Refining a minibinder against a hemerythrin-like protein

The target is a hemerythrin-like domain-containing protein from Acidobacteriota. Its site is a largely helical surface where exposed hydrophobic side chains lie among charged ones.

Target sequence: MTHLSTIHEQLENDHRELDVLVDETMAAIEAGDAVETFAKLDFFWARLGIHIRAEHLRLFPVVREVAKKTPELENIPEILGVLREDHDYFMTELARAIKAMRLVFTFGNEAETFANVRGLLQGVVERLKVHNDIEESQIYTLTGPDFLEPAAAEALLSSVRAELDRYPNRFRDTAT

Starting binder, 64 residues: MSKFSLLSKKEKKKLKKILKRAIKRLKKWIEEAEKEFDGDFDGFFLESMKTQYEEALEEYEALQ

A model of the two together, with the target as the first chain:
Amino acid sequence: MTHLSTIHEQLENDHRELDVLVDETMAAIEAGDAVETFAKLDFFWARLGIHIRAEHLRLFPVVREVAKKTPELENIPEILGVLREDHDYFMTELARAIKAMRLVFTFGNEAETFANVRGLLQGVVERLKVHNDIEESQIYTLTGPDFLEPAAAEALLSSVRAELDRYPNRFRDTAT
Amino acid sequence: MSKFSLLSKKEKKKLKKILKRAIKRLKKWIEEAEKEFDGDFDGFFLESMKTQYEEALEEYEALQ
């Protein structure tokens, strides 16, 4: 397992875990398994939502303060605005995909519905790739020692972990 | 036509289990978000959570 001792490592690893969930969801769509696709979409939506919540509630306020006191980072508030718009897009499109799968339960399995869900998810995946690259290269790096005192970075890491643990692997491992 | 009539008994049982988990999770998250009452994120995400919670409850009841 990767040692996750920094905010950058923790959140980048969560991006990689989300990538795995996307692959599993695409496999369920390819299999034409409506109930499994619904389950995977719901889990991905929830995990992405908790990831975004950790960023909005814990990470982004700290990054804004770093940018306020650092003249070279005057563009960061605008970047955070774009990232928040991306977050709204992802959560909206995934909710639409989940709703579409619910309609299959009412009207039956239709290839057109799976194609629509695949298209919505593919749009999310394409935009998420660019989005995650921006976060990993321009935002997560601002939590390093050039910008945060060790105690502040440790406190932030602890708070980010606490948010991510609100939808833990425990739920996946122990729920039946 | 009745709701879920095209799903097998096995599929209905699996769906009921998935919905029960989703309902429990959404209820907890809605309560947590309402307790905090802050952040631009919680406004939109909270409404999405409530909508999915209500829909999941209806579907779960229909499977009973």

Nothing here was measured: all structures and outcomes are computed predictions.

The binder's first helix runs past the target's Phe38, Asp42 and Trp45, a loop reaches the target's Arg53, and the second helix returns toward the target's Arg102. Each trial makes replacements in the reference, the best design so far.

The first trial assesses F4V/A33V, and the binder is predicted to perform like the reference. Binder position 4 loses its contact with the target's Phe105, while the binder's Val33 meets the target's Arg53. These changes may cancel, and the starting design stays.

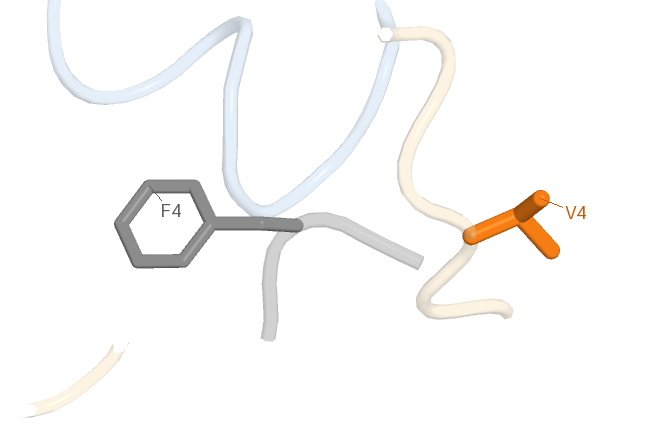
F4V, with the old binder laid onto the new pose and no target residue near enough to draw; close-ups show old side chains gray, new ones orange and target residues blue. Dashes in these pictures mark polar contacts in a single prediction; the discussion ignores those that don't recur across predictions.

For F45M, the predicted binding outlook is positive. This second-helix position still lies against the target's Trp45 and Met91 but leaves Gly49. Flexible methionine may settle between those side chains more easily than a rigid ring. The variant becomes the reference.

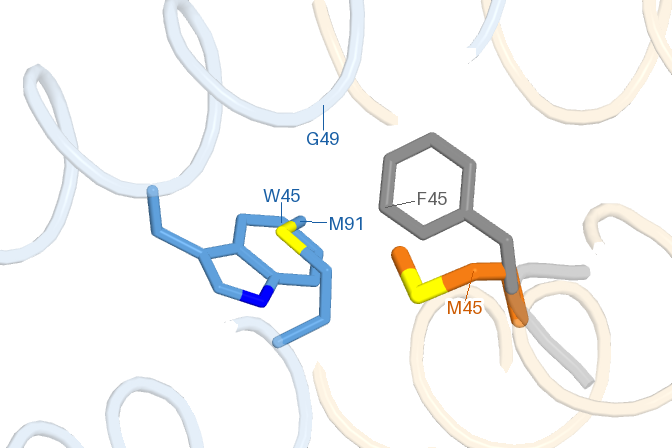
F45M beside the target's Trp45, Gly49 and Met91.

The F4W/E55R variant is expected to bind less tightly than the reference and is dropped. The binder's Trp4 only grazes the target's Phe105. At binder position 55, a salt bridge to the target's Arg102 gives way to two neighboring positive charges, a plausible penalty.

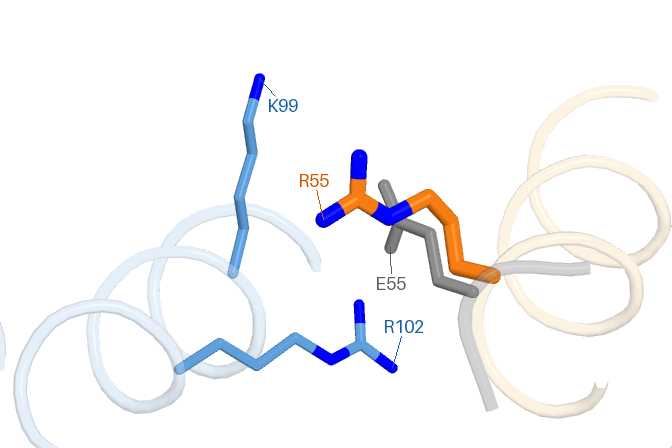
E55R beside the target's Lys99 and Arg102.

A22G/L26M leaves a much weaker binder in the prediction and is discarded. In the first helix, the binder's Leu26 rested on the target's Trp45, a contact methionine fails to hold. Binder position 22 stays marginal to the target's Asp42, but glycine may also destabilize the helix.

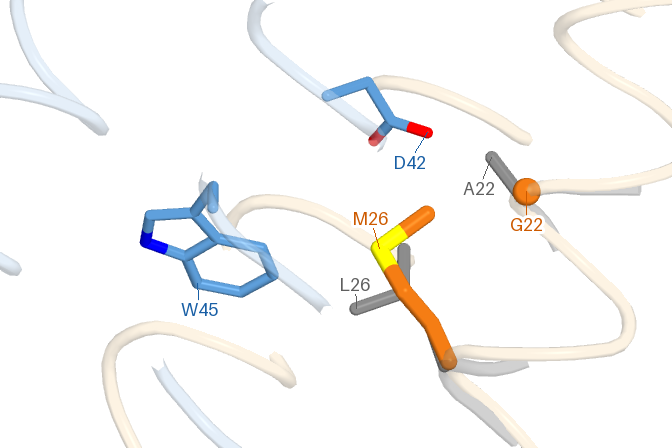
A22G and L26M with the target's Asp42 and Trp45.

Against the target, A33I/E36S is predicted to perform worse than the reference, which stays. The binder's Ile33, like alanine, hardly reaches the target's Arg53. In the binder's loop, Ser36 adds a hydrogen bond to that arginine but forfeits the salt bridge to the target's Arg58, perhaps a poor exchange.

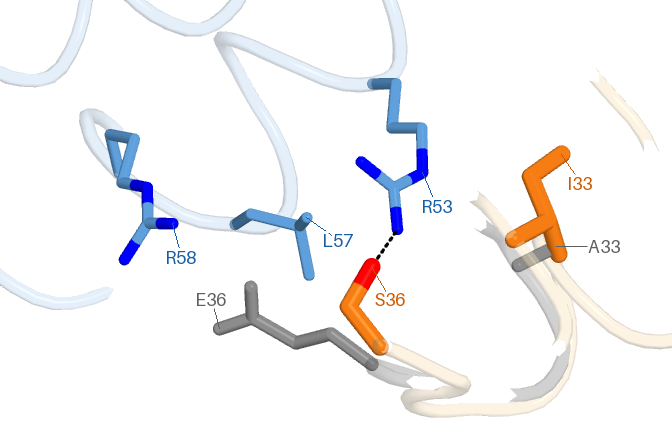
A33I and E36S with the target's Arg53, Leu57 and Arg58.

If M49F goes ahead, the reference is expected to remain the better binder, so methionine stays. The new ring still touches the target's Trp45, but the binder's Met45 no longer does. With only one replacement made, this suggests the ring crowds its neighbor off the tryptophan.

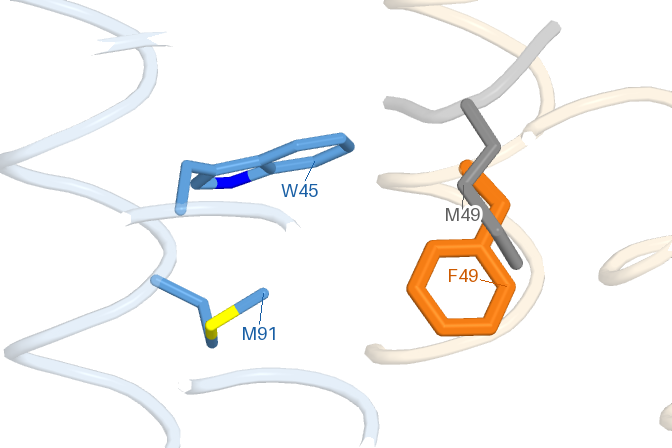
M49F beside the target's Trp45 and Met91.

With A22K/F41Y assessed, the binder is predicted to outperform the reference by a wide margin, and both replacements carry forward. The binder's Lys22 forms a salt bridge with the target's Asp42, which alanine scarcely reached. In the loop, the binder's Tyr41 keeps the ring against the target's Ile52 and Arg53 and adds a hydrogen bond to the backbone of target Gly49. Either replacement could supply the gain.

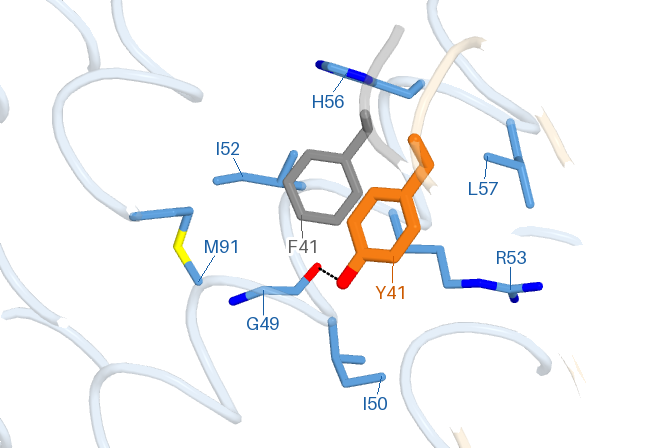
F41Y among the target's Gly49, Ile52, Arg53, His56 and Leu57.

The computed binding outlook for L15E/Y41E is strongly negative, and the pair is rejected. The binder's Leu15 had nestled against the target's Phe38 and Phe105, and its Tyr41 against the target's Ile52 and Leu57. Charges probably suit these greasy patches poorly, but the variant has no reliable pose from which to read contacts.

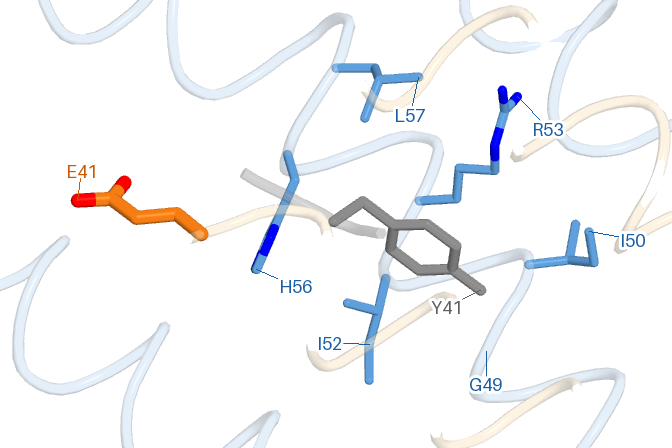
Y41E, laid onto the earlier design's pose, with the target's Gly49, Ile52, Arg53 and Leu57.

Taken together, D38G/F44I is predicted to bind less tightly than the reference and is set aside. The binder's Phe44 spanned the target's His56, His87, Asp88 and Met91, whereas isoleucine reaches only Asp88. The binder's Gly38 loses touch with the target's Leu57, and its Tyr41 loses the hydrogen bond, suggesting a disturbed loop.

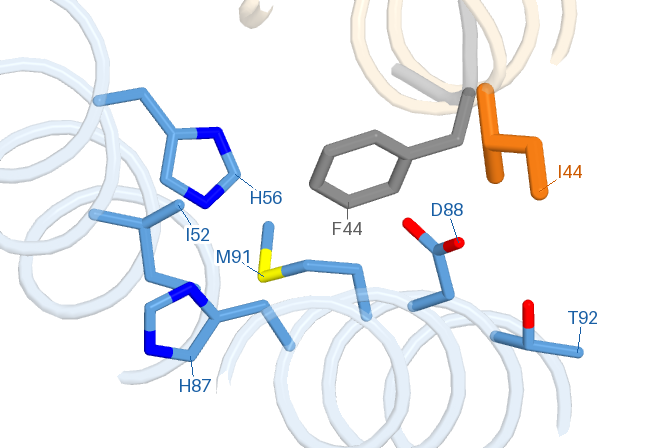
F44I with the target's His56, His87, Asp88 and Met91.

L6A/E55D yields a stronger binder in the prediction and becomes the reference. The binder's Asp55 forms salt bridges with the target's Lys99 and Arg102, where glutamate then bridged only Lys99. Near the binder's N-terminus, Ala6 meets the target's Phe107, and backbone hydrogen bonds form with the target's Phe105 and Thr106. Removing leucine's bulk may let the chains approach, though neither replacement is tested alone.

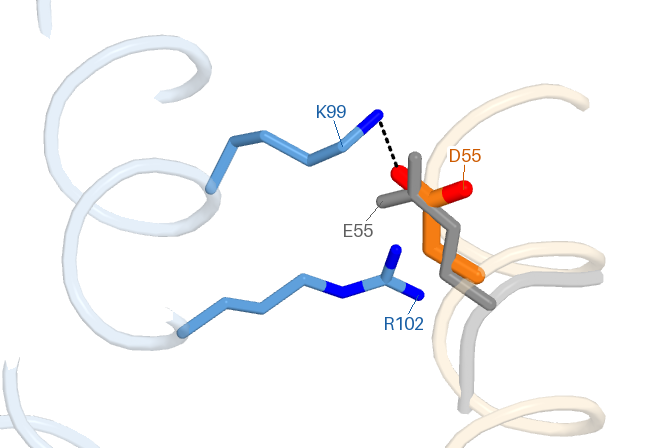
E55D beside the target's Lys99 and Arg102.

Against the target, S2L/I18M is predicted to perform on par with the reference, which is retained. The binder's Leu2 finds the target's Arg102, while binder position 18 trades the target's Phe38 for Val35. Some N-terminal hydrogen bonds disappear, perhaps offsetting the new packing.

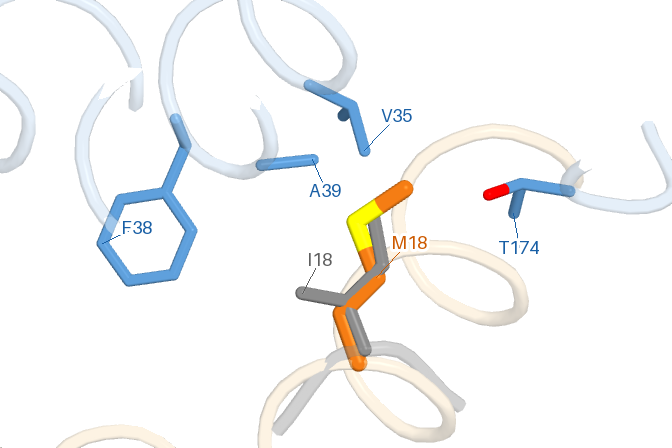
I18M with the target's Val35, Phe38 and Ala39.

If F44I/T51E goes ahead, the reference is expected to be matched, so it stays. The binder's Ile44 again retains only the target's Asp88, while its Glu51 gains a salt bridge to the target's Lys99. That bridge may compensate, or the earlier decline may have owed more to D38G.

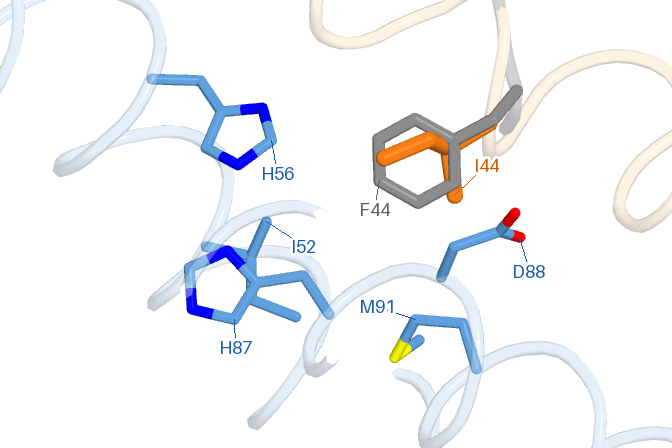
F44I with the target's Ile52, His56, His87, Asp88 and Met91.

On assessment of M45A/D55L, the binder is predicted to underperform the reference, and neither replacement is kept. The binder's Ala45 appears too short to reach the target's Trp45 and Met91, and its uncharged Leu55 cannot form salt bridges with the target's Lys99 and Arg102. Both losses could contribute.

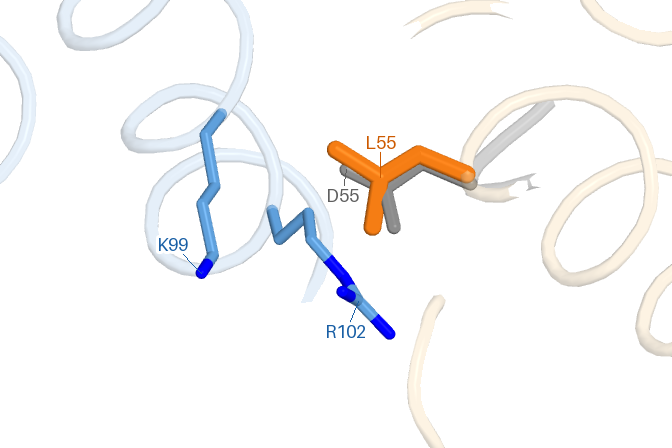
D55L beside the target's Lys99 and Arg102.

For K3D/E58D, the predicted binding outlook is neutral, leaving the reference unchanged. Binder position 3 hydrogen-bonds to the target's Thr106 through its backbone, which may explain why it tolerates a charge reversal. The binder's shorter Asp58 loses the salt bridge to the target's Arg102 without evident cost.

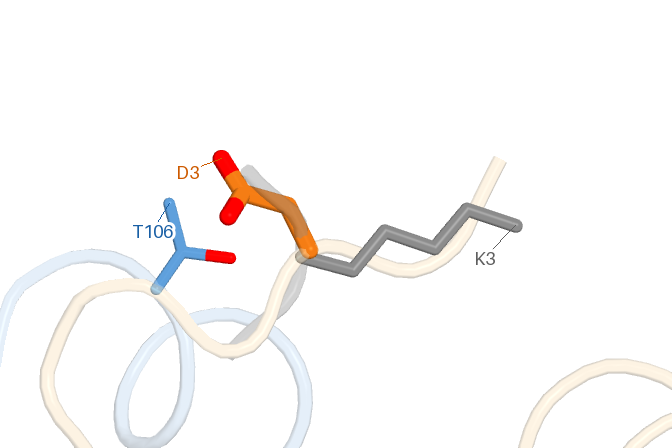
K3D beside the target's Thr106.

The F4E/E11T variant is expected to bind less tightly than the reference and is dropped. The binder's Thr11 removes a like charge near the target's Asp33 but largely withdraws from Val35. The binder's Glu4 leaves the target's Phe105, and nearby backbone hydrogen bonds vanish, so the N-terminus has probably loosened.

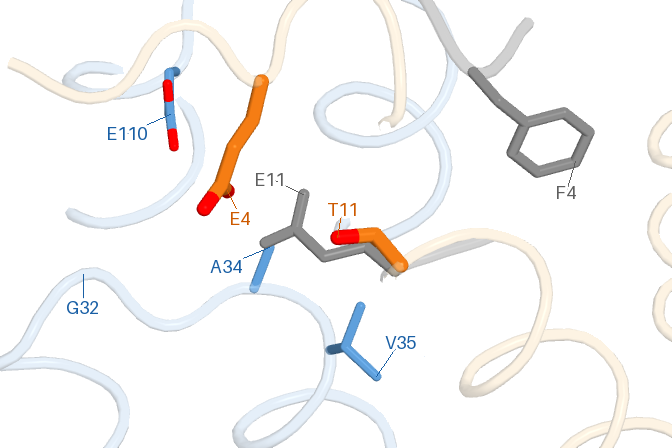
F4E and E11T, with the old binder laid onto the new pose, near the target's Ala34, Val35 and Glu110.

E59Q leaves an equally good binder in the prediction and is not adopted. The binder's Gln59 still lies against the target's Arg102 but loses the salt bridge, perhaps dispensable because the binder's Asp55 and Glu58 also pair with that arginine.

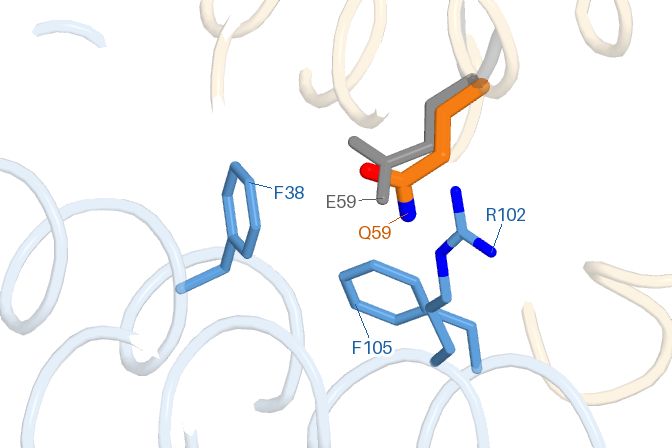
E59Q with the target's Phe38, Arg102 and Phe105.

The best design overall combines L6A/A22K/F41Y/F45M/E55D. It has a confidently modelled interface and is predicted to bind far better than the start.

Final sequence: MSKFSALSKKEKKKLKKILKRKIKRLKKWIEEAEKEFDGDYDGFMLESMKTQYEDALEEYEALQ

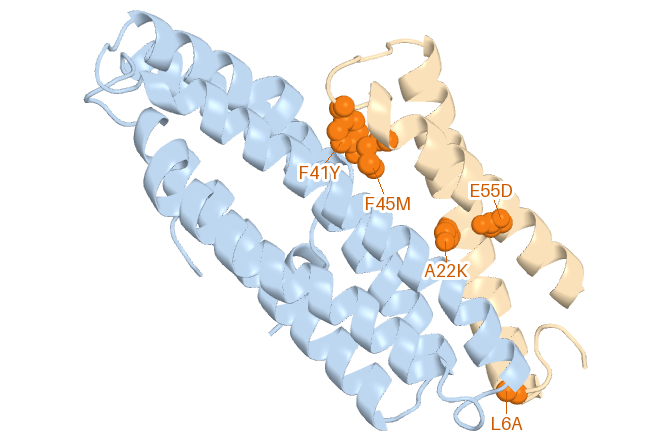
The final complex, with the target pale blue, the binder pale orange and side chains that differ from the start as orange spheres.

For this target, the predictions favor hydrophobic contact flanked by complementary charges. Around the target's Trp45, they prefer methionine at binder positions 45 and 49 over phenylalanine, the clearest lessons because each was tested alone. Evidence from paired replacements supports keeping the binder's Leu26 on that tryptophan, its Leu15 on the target's Phe38 and Phe105, and its Tyr41 near the target's Gly49. It also favors lysine at binder position 22 opposite the target's Asp42, aspartate at 55 opposite the target's Lys99 and Arg102, and a small residue at 6, where the backbones meet.

Designs are predicted to fare worse when they include glutamate at binder positions 4, 15 or 41, glycine at 22 or 38, alanine at 45, or arginine or leucine at 55. Extra salt bridges from binder positions 58 and 59 appear individually optional.